Antibody variants against a bacterial putative gamma-glutamylcyclotransferase

The target, a putative gamma-glutamylcyclotransferase: MERLFVYGTLAPGRSNHYVLEDISGNWEAATLTAYMLDEGWGLEQGFPGIVPSDEGKEVRGSVFSSDHLSEYWSMIDEFEGSDYQRVLVQVRIESDEVIEAYVYALAT

The starting antibody Fv: VH: QITLKESGPTLVKPTQTLTLTCTFSGFSLTKNNIELSWIRQPPGKALEWLASIDARDRQFYNPSLKSRLTVTKDTSKNQVVLTMTNMDPVDTATYYCARLSFTTFGYWGQGTLVTVSS VL: DIQMTQSPSSLSTSVGDRVTITCRASQDFRFMLAWYQQKPGKAPKLLIYDIDDLQSGVASRFSGSGSGTDFTFTISSLQPEDVATYFCQQGRNVPSTFGQGTKLEIK

Folding the sequences together gives this model.
């Protein structure tokens, strides 16, 4: 069982959700702690993302849980591109349980 | 620094086609989670989202207006173009170009008022 | 489409007063709710995203709250520069939809 936290257009009802739509799994609301940046790091070009950090704020999103994500990571990585990196983070789900999930964060 | 600017005609006759151009700078329309949207506001009324285009050249349209709208982009010029057919006086509005980041519109152009009258 | 209904449509109050504006959605869309300020002849300015998160550079007197279909925007102590129209926006579903706005004036 692997998990992906999404905070943008990959979420259900959003424009890029089709990337995940054929992967069997379950969705649930979740939060993580991160900085939310609309311009990337430093003097970078204007693209949005997060940087996970215990000093950040609560960022709302959704967790996709699937036994099949390992088969799709290469495709999702390619879709997100080199400005993002997939990192493992702790997220809080609606039951207040803390679980691990991957997230696409701003590459450093 | 991120900027957006709308350009095009300010007066259009009924039945004509409106073409508006959004010229932007300070970012590329090449990354996920970025969409450029067209939003209009009739005088004294609510904002109405019209269309958007994303980095993968996917277009999204307001279902109530879909048959009248086309949105395209020209990445070589950092431009997004809206075309709206069969204009009517009820389409008189200020037309905004705005950047969607995550789920909200953090960056807006100043808008251009388009009047539709005979 | 998710319809957003604001109340009141206009409000006139005094400097220093607490201002409360509500936004009701026609269906639950979770947390993708934003509040904007718009002054006459100007583009909207994002104040609050994801119900209660302040945009960078926005004064702390602005706040948001709510859940489900009912959301609230609050100015804790009205300042003269806060005269504007305020409106909510849902960002979950296409098409993104906006409330009709609340005009705020100082009496």
């Amino acid at each position: 069982m692997e998990r992906l936290f999404v905070y943008g257009t990959l979420a259900p009802g959003r424009s890029n959700h089709y990337v995940l739509e054929d992967i069997s799994g379950n969705w649930e609301a979740a939060t993580l702690t991160a900085y939310m940046l609309d311009e990337g790091w430093g003097l970078e070009q204007g693209f949005p993302g997060i940087v996970p950090s215990d000093e950040g704020k609560e960022v709302r999103g959704s967790v996709f849980s699937s036994d099949h994500l390992s088969e799709y990571w290469s495709m999702i990585d390619e879709f997100e591109g080199s400005d993002y990196q997939r990192v493992l983070v702790q997220v809080r789900i609606e039951s207040d349980e803390v679980i691990e999930a991957y997230v696409y964060a701003l590459a450093t | 620094q991120i900027t957006l600017k709308e350009s095009g005609p300010t007066l259009v006759k009924p039945t004509q086609t409106l073409t508006l151009t959004c010229t932007f700078s300070g970012f590329s329309l090449t990354k996920n989670n970025i969409e450029l949207s067209w939003i209009r506001q009739p005088p004294g009324k609510a904002l109405e989202w019209l269309a958007s285009i994303d980095a993968r050249d996917r277009q999204f349209y307001n279902p109530s207006l879909k048959s009248r709208l086309t949105v395209t982009k020209d990445t070589s010029k950092n431009q997004v173009v809206l075309t709206m057919t069969n204009m009517d006086p009820v389409d008189t509005a200020t037309y905004y170009c705005a950047r969607l980041s995550f789920t909200t519109f953090g960056y807006w152009g100043q808008g251009t008022l388009v009047t539709v009258s005979s | 489409d998710i319809q957003m209904t604001q109340s009141p449509s206009s409000l006139s109050t005094s400097v220093g007063d607490r201002v409360t504006i509500t936004c009701r959605a026609s269906q639950d869309f979770r947390f993708m709710l934003a509040w904007y300020q718009q002054k006459p002849g100007k583009a909207p300015k994002l104040l609050i995203y994801d119900i209660d998160d302040l945009q960078s550079g926005v004064a702390s007197r602005f706040s948001g709250s709510g859940s489900g279909t009912d959301f609230t925007f609050t100015i804790s102590s009205l300042q003269p520069e806060d005269v504007a129209t305020y409106f909510c926006q849902q960002g979950r579903n296409v098409p993104s939809t906006f409330g009709q706005g609340t005009k705020l004036e100082i009496k």

The site consists largely of loops. The heavy chain faces the target's aromatic F47, F79 and Y84 and acidic D38, E39 and D83, while the light chain meets a strand bearing basic K57 and R60. Both approach the target loop from P12 to N16. Numbering runs sequentially along each chain and follows no antibody scheme. All structures and outcomes here are computed rather than measured, so real binding may differ.

1. Is heavy-chain F102I expected to enhance or reduce affinity? Neither, so the starting design stays. Isoleucine loses the ring's contact with target G49 but still rests against Y7, M36 and P48 and keeps the backbone hydrogen bond to R14. A smaller hydrophobic side chain apparently suffices.

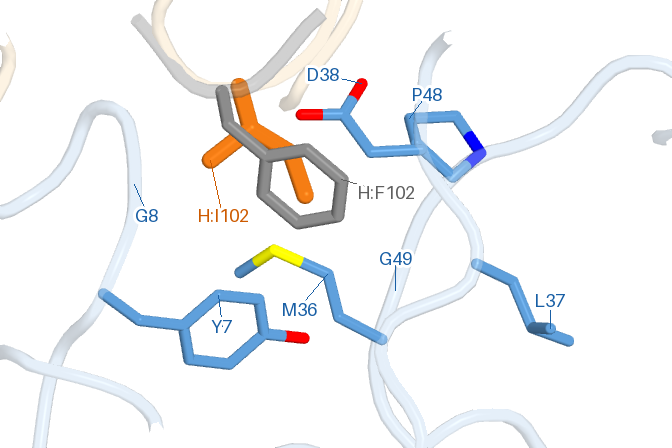
Heavy-chain F102I, with the old side chain gray, the new one orange, and target residues including Y7, M36 and P48 blue. Dashes in these pictures mark polar contacts in a single prediction; the text follows the consensus of the predictions, so the two can differ.

2. Does light-chain F31H weaken or strengthen binding? Predicted binding holds steady, and the mutation is set aside. Histidine still lies against target R60 but no longer G61. Light-chain R30 picks up a hydrogen bond to that glycine's backbone, which may compensate.

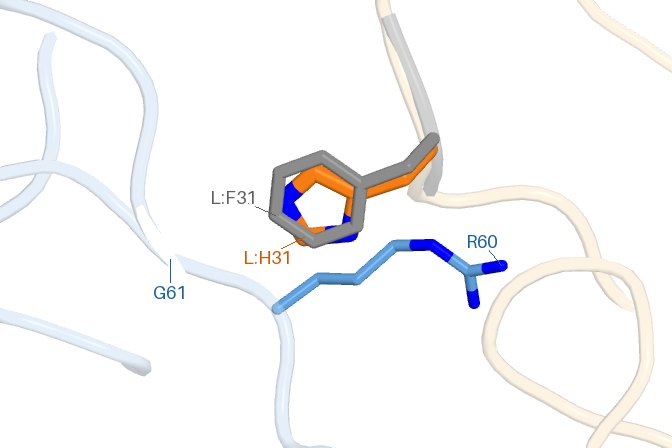
Light-chain F31H beside target R60 and G61.

3. What does heavy-chain N32V do to affinity? Nothing meaningful in the prediction, so asparagine stays. Valine gives up a hydrogen bond to the backbone of target F79, but still touches that residue and adds E80. The trade seems about even.

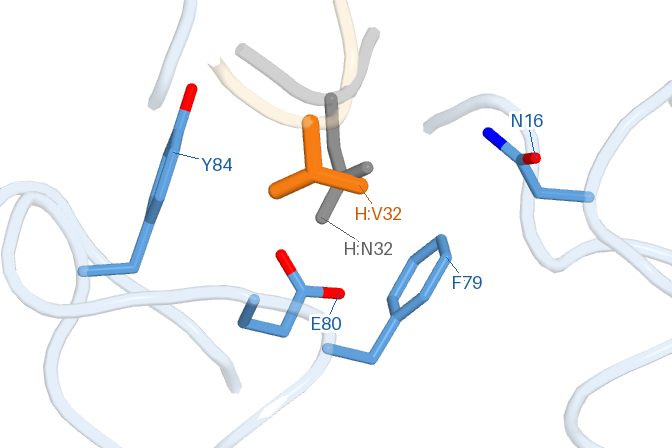
Heavy-chain N32V near target F79 and E80.

4. Does the heavy-chain R58L mutant gain or lose affinity? Neither, as modelled, and it is not kept. Leucine preserves the contact with target Y18 while dropping the hydrogen bond to the S15 backbone, suggesting that this bond contributes little.

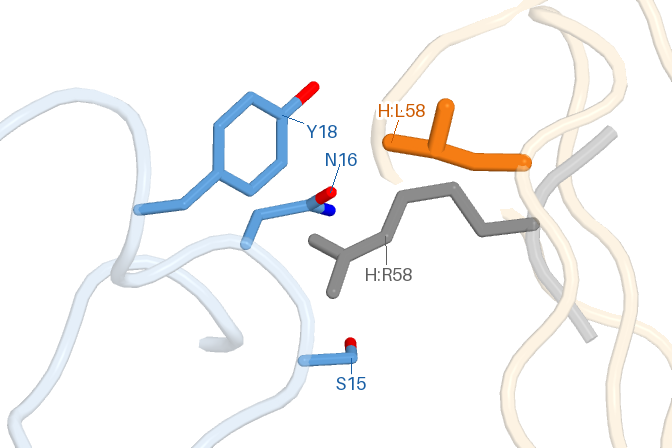
Heavy-chain R58L with target S15, N16 and Y18.

5. Should we expect heavy-chain K31N to enhance or reduce affinity? It is expected to enhance it, giving a new best design so far. Lysine forms a salt bridge with target D83. Asparagine instead hydrogen-bonds to D83 and Y84, and nestles against Y84 as well as F47. A short amide, able to donate and accept hydrogen bonds, seems to suit this partly aromatic patch better than a long charged chain.

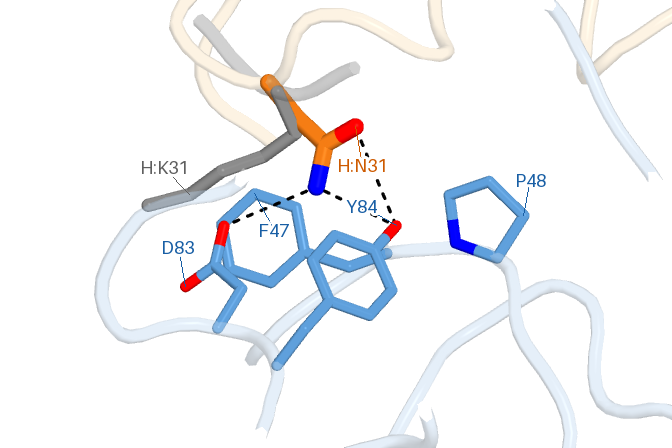
Heavy-chain K31N among target F47, D83 and Y84.

6. Does heavy-chain S101M weaken or strengthen that design's binding? It weakens predicted binding, so serine stays. Serine sits against target P48 in this design, whereas methionine lies against D38. A long, greasy side chain may be a poor neighbour for that carboxylate, even though heavy-chain Y107 gains a hydrogen bond to it.

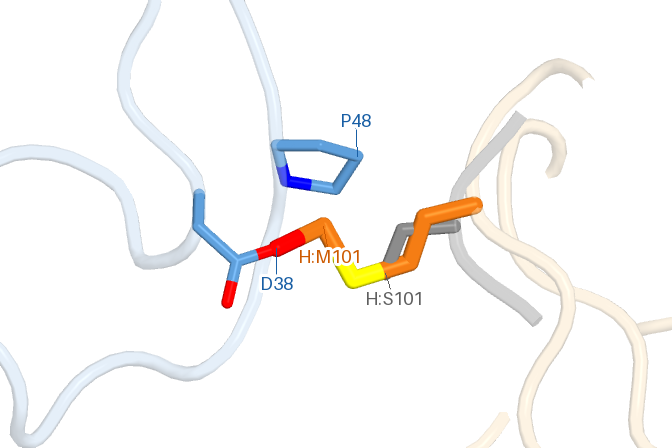
Heavy-chain S101M with target D38 and P48.

7. What does heavy-chain R99T/S101Q do to affinity? It lowers predicted affinity sharply, and the pair is dropped. Beforehand, the arginine hydrogen-bonds to the backbones of target D38 and G46, and the serine touches P48. The mutant cannot be placed reliably on the target, so we cannot say what replaces these contacts or which mutation is responsible.

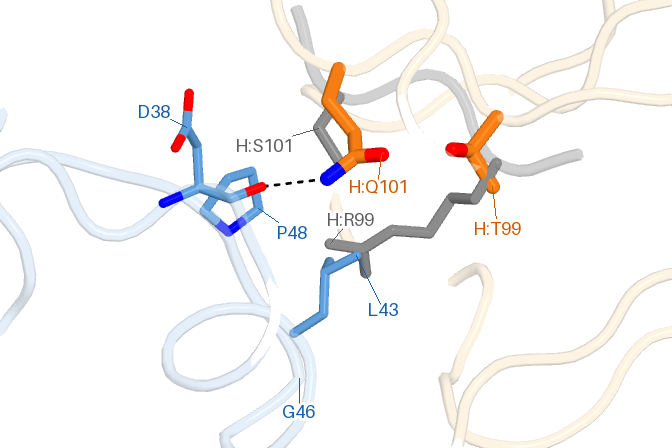
Heavy-chain R99T/S101Q near target D38, G46 and P48.

8. Tell me, does the heavy-chain N31W/R56F mutant gain or lose affinity? It is predicted to lose a great deal and is discarded. Aromatic rings replace the asparagine that bonds to target D83 and Y84 and the arginine that bonds to Y18 and touches F79. Added bulk or lost hydrogen bonds could be the cause, but the modelled complex is too uncertain to tell.

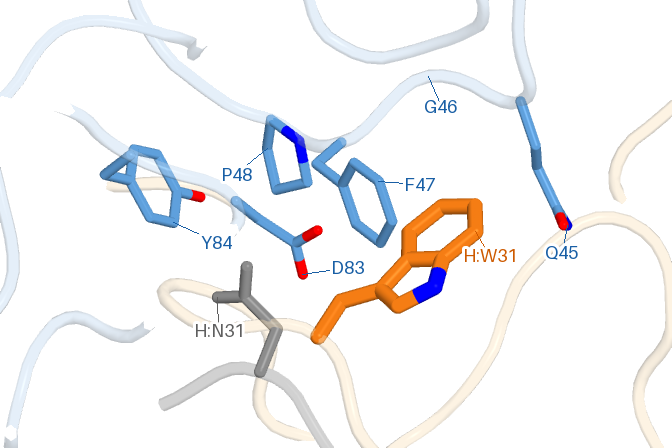
Heavy-chain N31W near target F47, D83 and Y84.

9. Is heavy-chain N33H expected to be affinity-enhancing or affinity-reducing? The prediction is enhancing, and it joins the best design so far. Histidine keeps the hydrogen bond to target T9, exchanges one with Y84 for one with E80, and presses against T9 and Y84. Its ring plausibly adds packing surface while still satisfying polar neighbours.

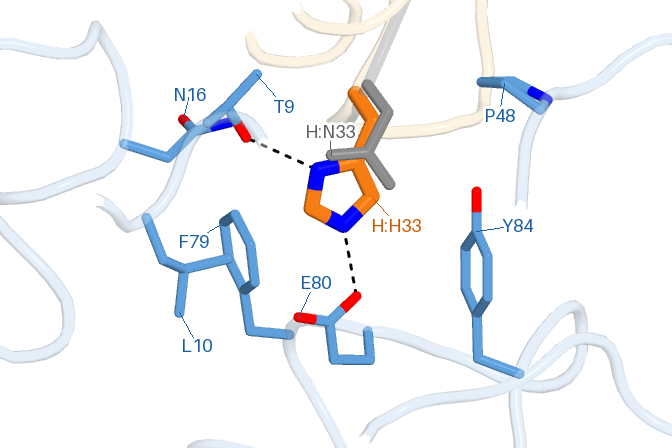
Heavy-chain N33H among target T9, E80 and Y84.

10. Does light-chain D53T/N93Q weaken or strengthen binding? Computed binding is steady, and neither mutation is kept. Light-chain position 53 only grazes the target around K57 and E58, before and after, and position 93 does likewise near G13. There seems little at stake in such glancing contacts.

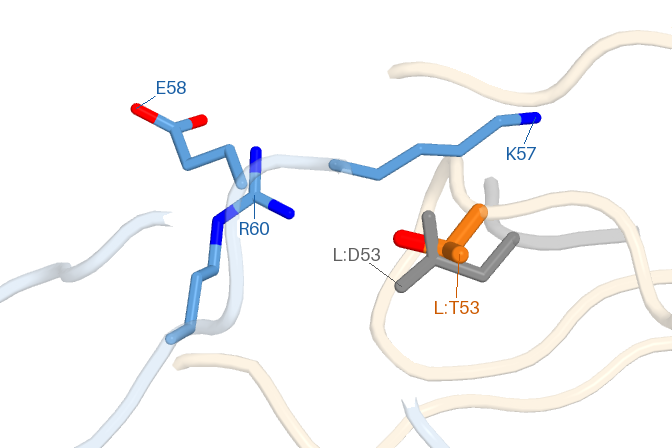
Light-chain D53T beside target K57, E58 and R60.

11. What does light-chain R30H/G91E do to affinity? Predicted affinity hardly moves, so the pair is left behind. Histidine loses arginine's hydrogen bonds to target S62 and the G61 backbone, while glutamate adds a salt bridge to R14. These changes may cancel, or both may matter little.

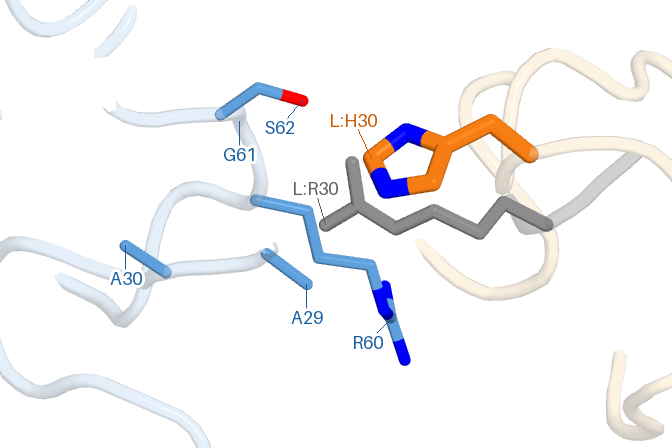
Light-chain R30H near target A29, G61 and S62.

12. Does the light-chain Q55H mutant gain or lose affinity? Modelled affinity is about the same, so glutamine stays. Histidine settles against target E39, which glutamine only brushes, but the closer contact brings no evident benefit.

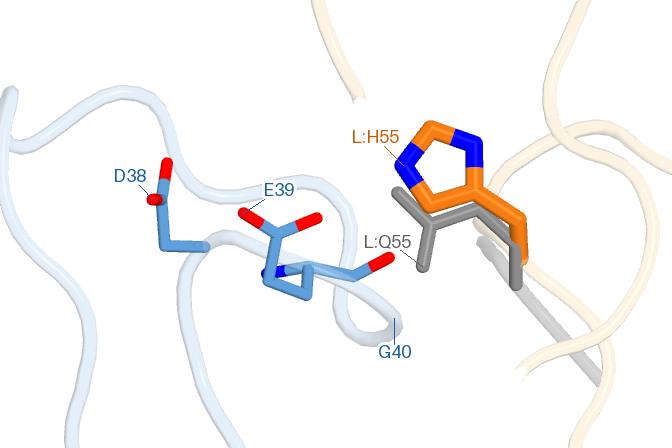
Light-chain Q55H with target D38, E39 and G40.

13. Would you expect light-chain F29I/G91S to enhance or reduce affinity? It is predicted to enhance it, and both mutations enter the best design so far. Neither residue at light-chain position 29 holds a lasting target contact, and serine keeps glycine's backbone hydrogen bond to target R14. The benefit may be indirect, since light-chain Q55 now bonds to target D38 and the light-chain V94 backbone to that of target G13. We cannot credit either mutation alone.

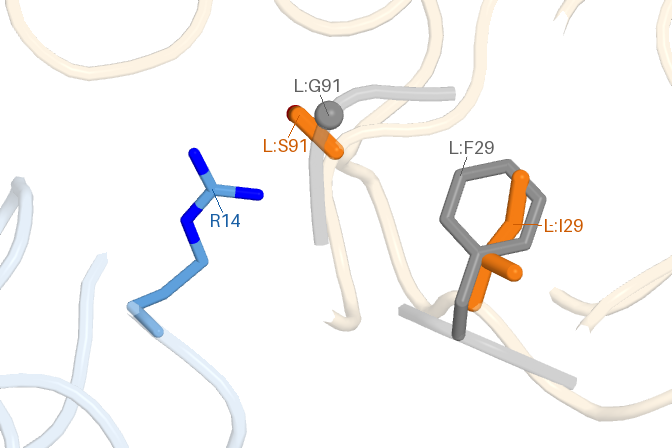
Light-chain F29I/G91S with target R14.

14. Does heavy-chain R99T by itself weaken or strengthen binding? It weakens modelled binding, so arginine stays. Arginine hydrogen-bonds to the backbone of target G46, whereas threonine has no stable partner on the target, probably because it is too short. The bond from light-chain Q55 to target D38 also disappears.

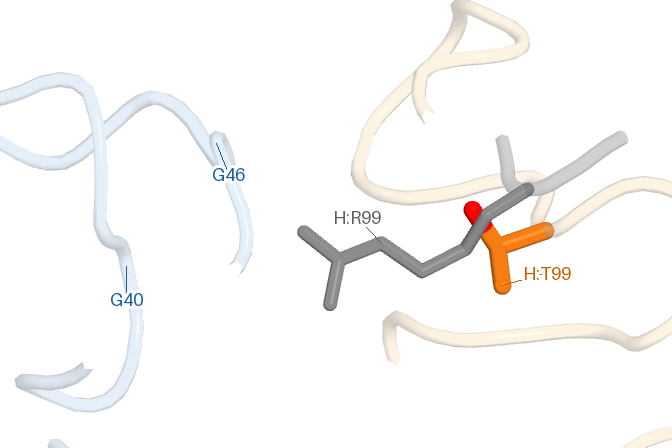
Heavy-chain R99T near target G40 and G46.

15. What does heavy-chain G106I with light-chain F31D do to affinity? It lowers predicted affinity, and the pair is rejected. Isoleucine gains contact with target D38 and E39, while aspartate forms a salt bridge with R60 but leaves G61. Light-chain Q55 again loses its bond to target D38. Giving up the aromatic ring might outweigh the gains, but the contacts offer no clear explanation.

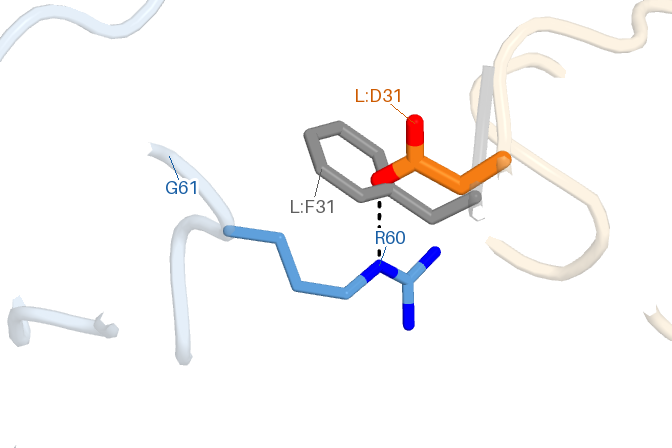
Light-chain F31D beside target R60 and G61.

16. Does a mutant carrying heavy-chain F27S and light-chain V94I gain or lose affinity? It is computed to lose affinity and is not kept. Serine adds a hydrogen bond to the backbone of target Q45, but isoleucine lacks valine's contact with R14. Heavy-chain N31 also lets go of target Y84, and heavy-chain N32 of target N16, so a disturbed first heavy-chain loop may contribute.

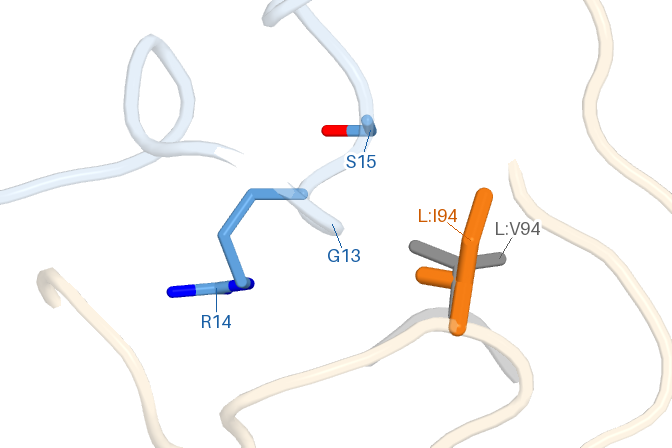
Light-chain V94I along target G13, R14 and S15.

17. Is heavy-chain G106L with light-chain R92S expected to enhance or reduce affinity? It is expected to enhance it, and both are carried forward. Leucine leans on target D38, where glycine has no persistent contact, and heavy-chain S101 gains a hydrogen bond to the same aspartate. The new serine loses arginine's bond to the target P12 backbone and only skims that loop. Better packing around target D38 is a plausible reason, though neither mutation is tested alone.

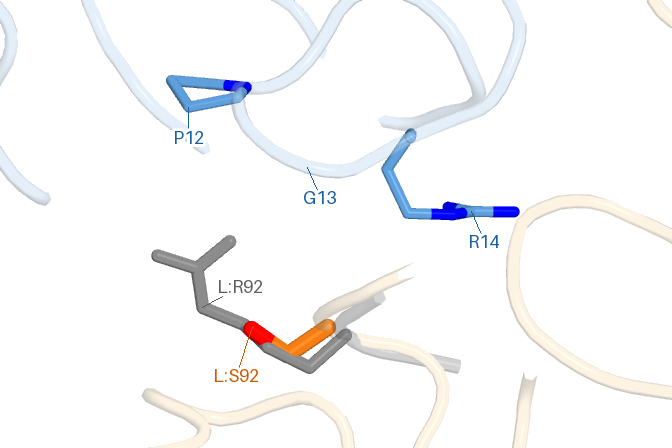
Light-chain R92S near target P12, G13 and R14.

The best design overall combines heavy-chain K31N/N33H/G106L with light-chain F29I/G91S/R92S. Its interface is modelled with confidence, and its predicted binding is far better than that of the start.

Its sequence: VH: QITLKESGPTLVKPTQTLTLTCTFSGFSLTNNHIELSWIRQPPGKALEWLASIDARDRQFYNPSLKSRLTVTKDTSKNQVVLTMTNMDPVDTATYYCARLSFTTFLYWGQGTLVTVSS VL: DIQMTQSPSSLSTSVGDRVTITCRASQDIRFMLAWYQQKPGKAPKLLIYDIDDLQSGVASRFSGSGSGTDFTFTISSLQPEDVATYFCQQSSNVPSTFGQGTKLEIK

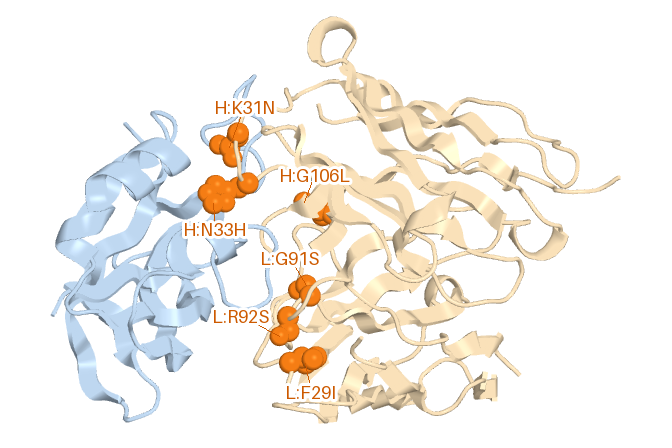
The whole final complex, with the target pale blue, the binder pale orange and side chains that differ from the start as orange spheres.

So what does this target want from a binder? The predictions most clearly favor polar side chains that both hydrogen-bond and pack around target Y84: asparagine at heavy-chain 31, which also reaches target D83, and histidine at heavy-chain 33, which reaches target T9 and E80. They also favor a long arginine at heavy-chain 99 for the target G46 backbone and a small serine at heavy-chain 101. Heavy-chain 102 covers target Y7, M36 and P48 with either phenylalanine or isoleucine.

On the evidence of pairs only, the predictions favor heavy-chain L106 with light-chain S92, and light-chain I29 with S91. In the preferred design, light-chain S91 and V94 hold target R14 and G13 through backbone hydrogen bonds, a ring at light-chain 31 covers target R60, and light-chain D52 and D53 complement the basic strand.

They argue against threonine at heavy-chain 99, methionine at heavy-chain 101, and large aromatics at heavy-chain 31 and 56 together. They also disfavor heavy-chain G106I with light-chain F31D, and heavy-chain F27S with light-chain V94I. Both pairs add a salt bridge or hydrogen bond yet lower predicted affinity, so weigh each new contact against what the rest of the interface gives up.